# Side-chain replacements in a minibinder for 8-oxo-dGTP diphosphatase

The target is a bacterial 8-oxo-dGTP diphosphatase: MKNIEAVAAVIMQGGRVFCAQRKDEGETARLWEFPGGKIEAGETHSQALEREIREELEAGISVEDFIMTVSYQYVHFNLTMHAYRCRLTSGEIVLREHLESRWLAADELDSLPWAPADLPIVARAKELLEREGSSADDGIVTR

The starting minibinder is: MRLTEEERRLLEEVARQFRRQLEARPPSDRPTLFPLESELIPTVWLVPRREGGRLVRGPPIAHPEGASPELIARARRILRELAEEVAARAR

The predicted pose of the binder on its target:
Amino acid sequence: MKNIEAVAAVIMQGGRVFCAQRKDEGETARLWEFPGGKIEAGETHSQALEREIREELEAGISVEDFIMTVSYQYVHFNLTMHAYRCRLTSGEIVLREHLESRWLAADELDSLPWAPADLPIVARAKELLEREGSSADDGIVTR
Amino acid sequence: MRLTEEERRLLEEVARQFRRQLEARPPSDRPTLFPLESELIPTVWLVPRREGGRLVRGPPIAHPEGASPELIARARRILRELAEEVAARAR
């Protein structure tokens, strides 16, 4: 069975996170994901993320905090996917590969049919979005 | 021997926590999040994919970057088998 190592960008902005719908191919066709892709030989995770986002969205990102690694066994391959919090730095998003995209708030994320491997990342993204809203009063300005 | 004694012990604790949560909840046909008190495996997603009422895929596992492939493969197998065992009892 093939083993694929990939990266995913959790692009957060203005209390929302960028979500994209996969094209109509393969076992995850039309499901929603955080954009990213396979790590190429010799790339760091940041390099892979920056390349994938430029290729898929025509945008630049700053790769920030590591979120988690997800392992999932699909029918045709094993996926190991490393998710990072990211920030847009340049560009107007243009979908080159995805069918649709949305910027969603925490309470909207469960409305999408997510690819299975992305579900743990969705849960964390909700926490990060909710914490940021809550922490704006406290952790940022105090102590 | 591919797992250290410490890793084996941590997996046993993860399995105990996961079993407790599975047994406390009715079986679900929806993806379900199981947060764990473990930095090794902080969450387990049980994503049911059924064939005749059996789970045919293991859950996604969130883990710290750098965890060995052997550890993750062992964890996935143990957690999947545990979910199937608990589901079978509920019938």

Every structure here is predicted, and every binding outcome is computed from those structures rather than measured.

1. Problem: Binder A62, on the third strand, grazes target M68 and T69. What does A62G do? Solution: Predicted affinity falls, and the starting design remains the running best. The candidate has no reliable placement on the target. Glycine removes a methyl group and frees the backbone, which may unsettle the strand between binder I61 and H63, both hydrogen-bonded to the target's backbone.

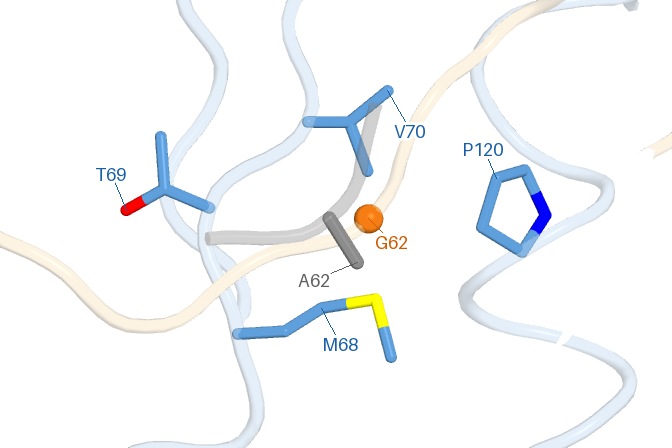
A62G beside target M68, T69, V70 and P120, with the old side chain gray, the new one orange and target residues blue. Throughout, dashed lines are the polar contacts of just the one model drawn; the discussion ignores those that don't recur across predictions.

2. Problem: Binder T43, on the second strand, makes no consistent target contact. How does T43L fare? Solution: The replacement is expected to reduce affinity and is dropped. No convincing complex emerges, and the contacts do not explain why. One possibility is that threonine, which branches close to the backbone, suits this strand better.

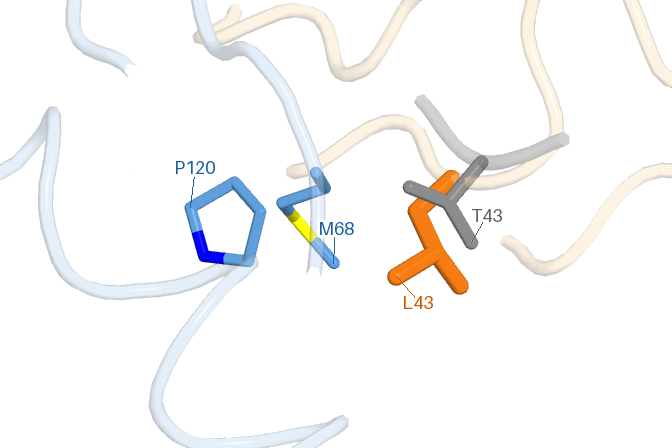
T43L with target M68 and P120.

3. Problem: Binder A87 sits in the second helix with no regular partner on the target. What follows from A87E? Solution: The predicted effect is negative, so alanine stays. The binder's position becomes uncertain. With no direct contact to lose, any cost of the added negative charge is presumably indirect.

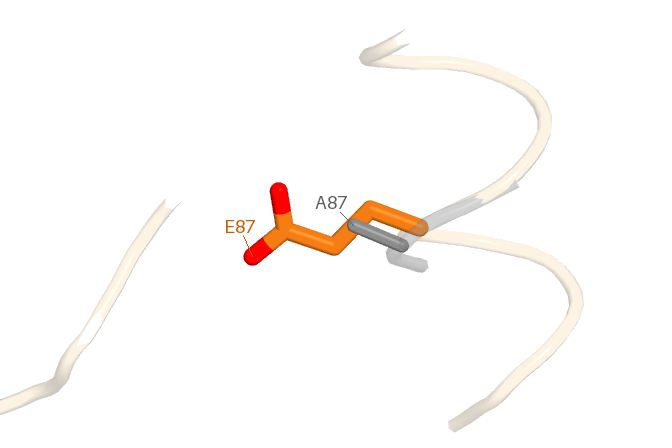
A87E overlaid on the earlier design's pose, with no target residue near enough to draw.

4. Problem: Binder R76, also in the second helix, brushes target S71 and Q73. What happens with R76M? Solution: Predicted affinity falls, leaving the running best unchanged. The modelled arrangement is too uncertain to supply new contacts. Methionine may suit these polar neighbors poorly, although arginine's faint contacts are thin evidence for that.

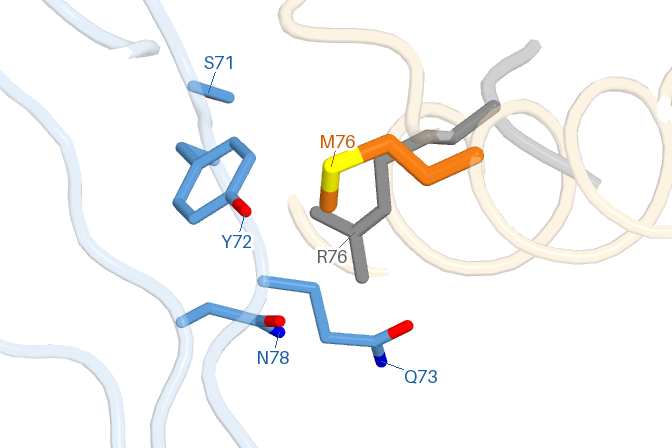
R76M with target S71, Y72, Q73 and N78.

5. Problem: Binder P60, on the third strand, rests against target Y72 and P120. Binder loop residue E65 skims target H45, F66, T69 and H82, while binder R76 brushes target S71 and Q73. What does P60L/E65M/R76V do? Solution: The combination is expected to enhance affinity and becomes the running best. L60 keeps proline's partners and adds target V70 and A117, M65 settles against target H45 and F66, and V76 has no lasting contact. Binder A62 also gains target P120, while binder R57 loses target V75. Methionine plausibly suits the two rings better than charged glutamate, and removing proline may regularize the strand, but no single replacement can take the credit.

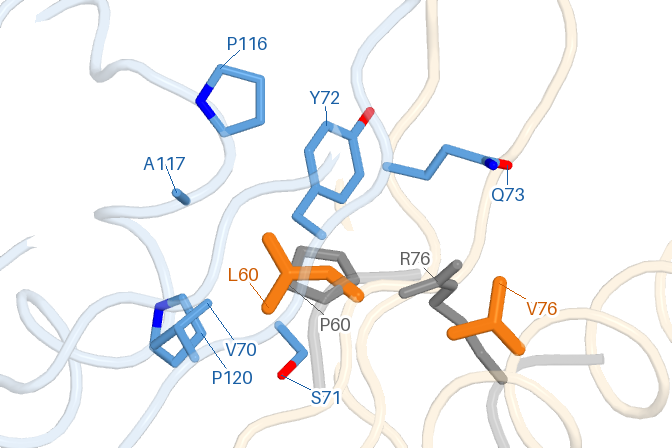
P60L and R76V with target V70, S71, Y72, Q73, P116, A117 and P120.

6. Problem: On the binder's second strand, V47 contacts target P116 and L119, and R49 hydrogen-bonds to the backbone of target Q73. Binder loop residue H63 lies against target T69, pairs with its backbone and hydrogen-bonds to target S71. How does V47F/R49D/H63N compare? Solution: Predicted affinity falls sharply, and the candidate is discarded. It finds no dependable binding position. Crowding by phenylalanine, charge reversal by aspartate or loss of the histidine ring could each contribute.

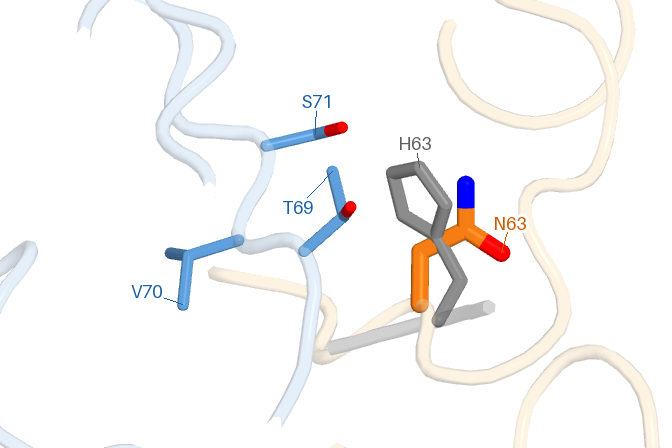
H63N with target T69, V70 and S71.

7. Problem: Binder G58, on the third strand, only just reaches target Y72. What comes of G58V? Solution: The predicted effect is strongly positive, making this the running best. V58 now sits against target Y72, and binder R49 gains contact with target V75. Valine probably helps by offering the aromatic ring a nonpolar surface and by favoring an extended backbone where glycine is flexible.

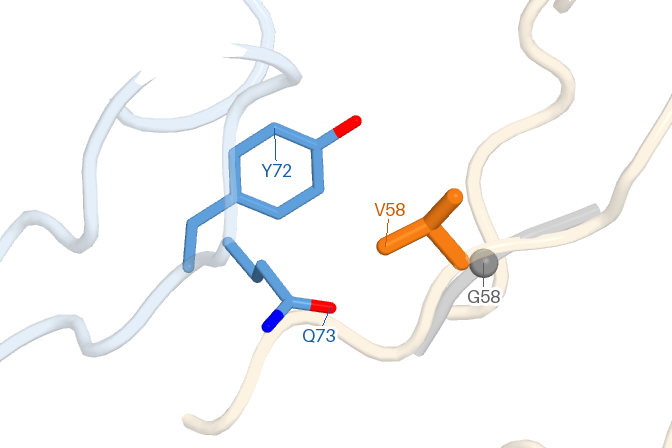
G58V with target Y72 and Q73.

8. Problem: Binder A62 now touches target P120, binder H63 bonds to target T69 and S71, and binder R80, in the second helix, hydrogen-bonds to target Q73. What is the effect of A62L/H63L/R80N? Solution: These replacements are expected to reduce affinity greatly, and none is kept. No well-defined complex is predicted. Leucine cannot make histidine's side-chain hydrogen bonds, and both candidates that replace H63 fare badly, but each includes other changes that could be responsible.

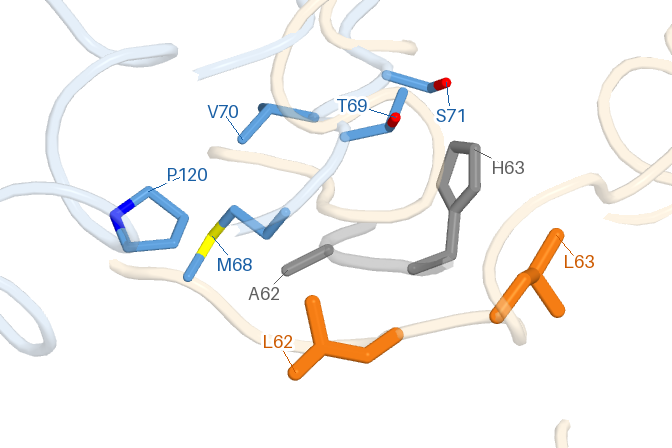
A62L and H63L overlaid on the earlier design's pose, with target M68, T69, V70, S71 and P120.

9. Problem: Binder L60 lies among target V70, Y72, P116, A117 and P120. What does L60A do? Solution: Predicted affinity rises, and A60 joins the running best. Alanine retains only target Y72 and P120. Meanwhile, binder V47 gains target L119, and binder A62 loses target P120. The smaller side chain may let the neighboring strands seat more comfortably, so touching more residues need not mean a better fit.

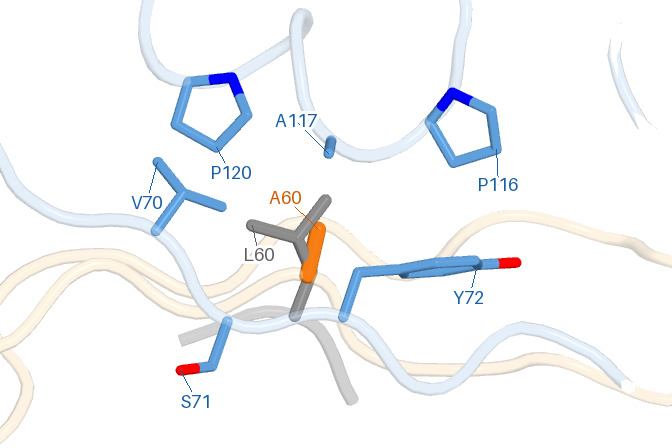
L60A with target V70, S71, Y72, P116, A117 and P120.

10. Problem: Binder R80 hydrogen-bonds to target Q73. How does R80M fare? Solution: Predicted affinity is about the same, and the running best keeps arginine. M80 merely grazes target Q73, and binder V47 loses its contact with target L119. The hydrogen bond seems to add little, perhaps because water can satisfy the glutamine equally well.

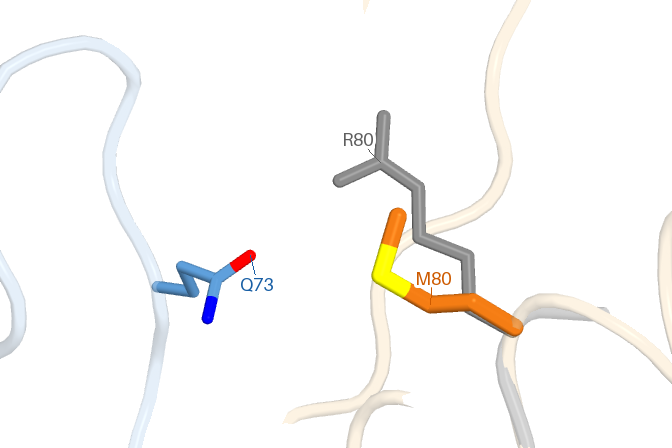
R80M with target Q73.

11. Problem: Binder loop residues S28 and L36, along with A83 in the second helix, lack persistent target contacts. What happens with S28T/L36V/A83N? Solution: The predicted effect is negative, and the candidate is set aside. None of the new residues engages the target either. Target Q73 loses its hydrogen bond to binder R80 and gains contact with binder V76. Asparagine's low preference for helices might shift this segment, but the contacts offer no clear explanation.

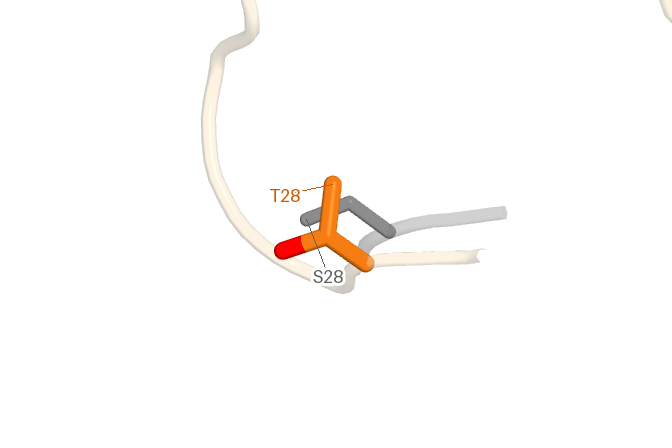
S28T, with no target residue close enough to show.

12. Problem: Binder L36 has no stable target contact, binder W45 on the second strand covers target L119 and P120, and binder A60 meets target Y72 and P120. What follows from L36E/W45Q/A60V? Solution: Predicted affinity falls steeply, so the running best stands. E36 makes no steady contact, Q45 keeps tryptophan's partners, and V60 adds target P116. Binder A62 gains target P120, but binder V47 loses target Y72 and L119. Polar glutamine may suit this nonpolar patch poorly, or V60 may displace V47, though neither effect is separated from that of E36.

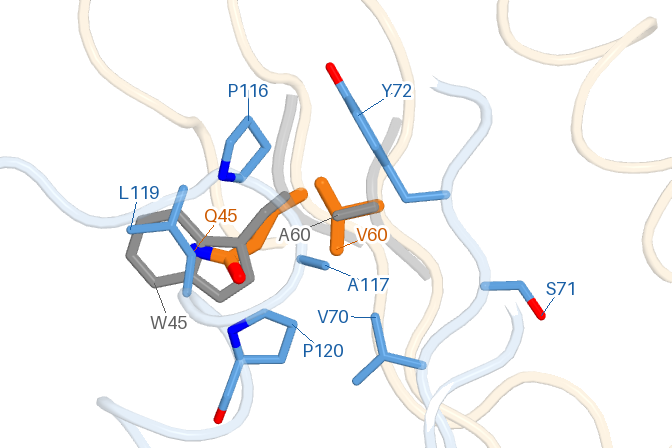
A60V and W45Q with target V70, S71, Y72, P116, A117, L119 and P120.

13. Problem: Binder W45 leans on target L119 and P120. What does W45L do? Solution: The predicted effect is neutral, and tryptophan stays. L45 reaches the same partners, while target Q73 trades its hydrogen bond with binder R80 for contact with binder V76. A medium-sized nonpolar side chain appears sufficient here, without an aromatic ring.

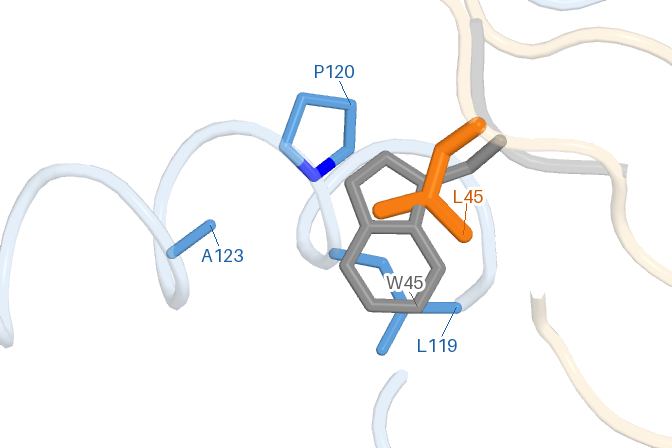
W45L with target L119, P120 and A123.

14. Problem: Binder I61, on the third strand, shares a backbone hydrogen bond with target S71. How does I61M compare? Solution: Expected affinity hardly moves, and the replacement is not carried forward. M61 preserves the bond. Binder V76 gains target Q73, while binder V47 and A60 lose target L119 and Y72, respectively. This position probably tolerates the change because it works through its main chain.

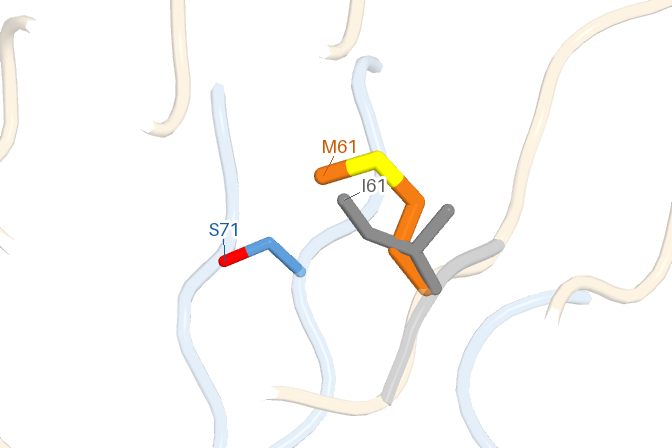
I61M with target S71.

15. Problem: Binder A62 lightly touches target M68, T69 and V70. What comes of A62M? Solution: Predicted affinity stays roughly level, so alanine remains. M62 rests against target M68, an added nonpolar contact whose benefit may be offset by the cost of restraining a flexible side chain.

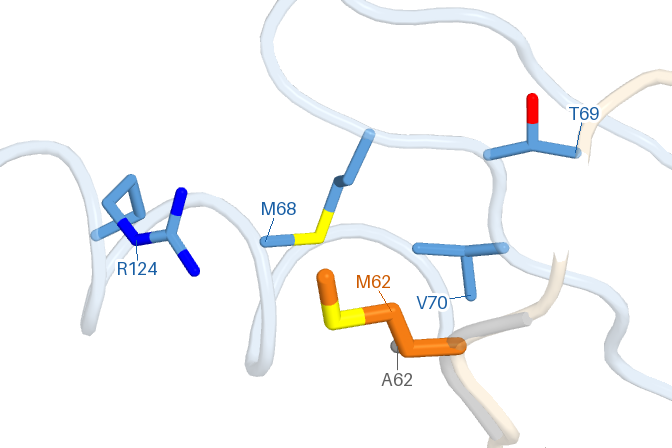
A62M with target M68, T69, V70 and R124.

16. Problem: Binder P59, on the third strand, makes glancing contact with target S71 and Y72. What is the effect of P59K? Solution: It is expected to reduce affinity substantially, and proline is retained. The candidate cannot be placed on the target with confidence. Proline's slight contacts do not explain so large a change, but its rigid ring may hold binder V58 and A60 in position.

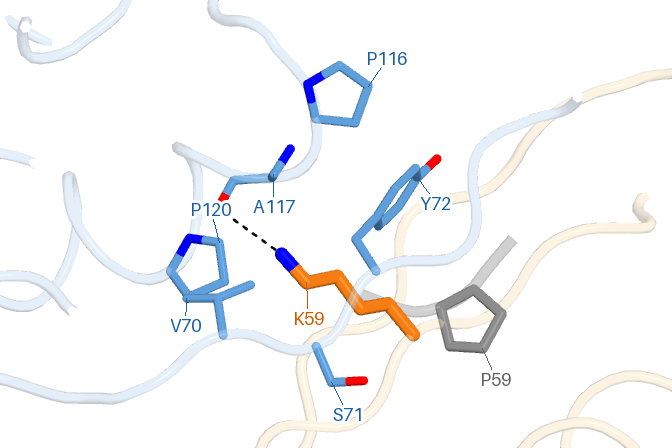
P59K with target V70, S71, Y72, P116, A117 and P120.

The overall best is candidate 9, which carries G58V/P60A/E65M/R76V relative to the start. Its predicted affinity is much higher, and its interface is modelled with confidence.

Its sequence is: MRLTEEERRLLEEVARQFRRQLEARPPSDRPTLFPLESELIPTVWLVPRREGGRLVRVPAIAHPMGASPELIARAVRILRELAEEVAARAR

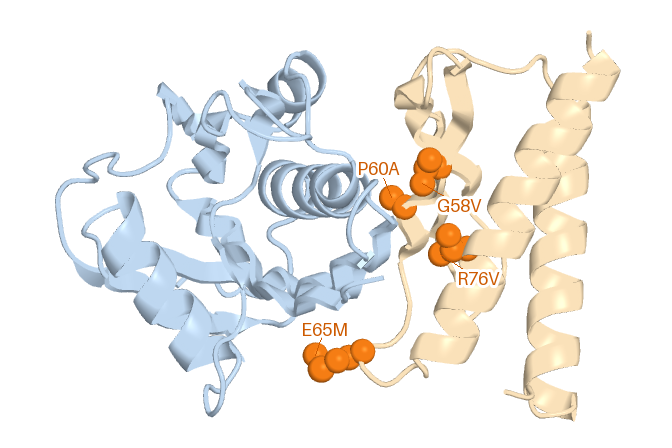
The whole final complex, with the target pale blue, the binder pale orange and side chains that differ from the start as orange spheres.

For this target, the predictions favor a binder strand that pairs with the target's own, using the backbones of binder I61 and H63 against target S71 and T69. Compact nonpolar side chains belong alongside that pairing. The clearest preferences are valine over glycine at binder position 58, against target Y72, and alanine over leucine at 60, against target Y72 and P120.

The favored design also covers the nonpolar patch at target P116, L119 and P120 with binder V47 and either tryptophan or leucine at 45. Binder M65 lies against target H45 and F66, and binder H63 adds a hydrogen bond to target S71. Binder R49 forms a salt bridge with target E27, hydrogen-bonds to target Y72 and the Q73 backbone, and rests on target Y74 and V75. Binder positions 47, 49, 63 and 65 change only in combinations, so their individual importance is less certain.

The predictions argue against glycine at binder position 62 and lysine in place of P59, both of which may loosen the pairing strand, and more tentatively against a polar residue at 45 or an acidic one at 49. They also disfavor binder T43L, R76M and A87E, so a position with little or no target contact is not automatically free to change.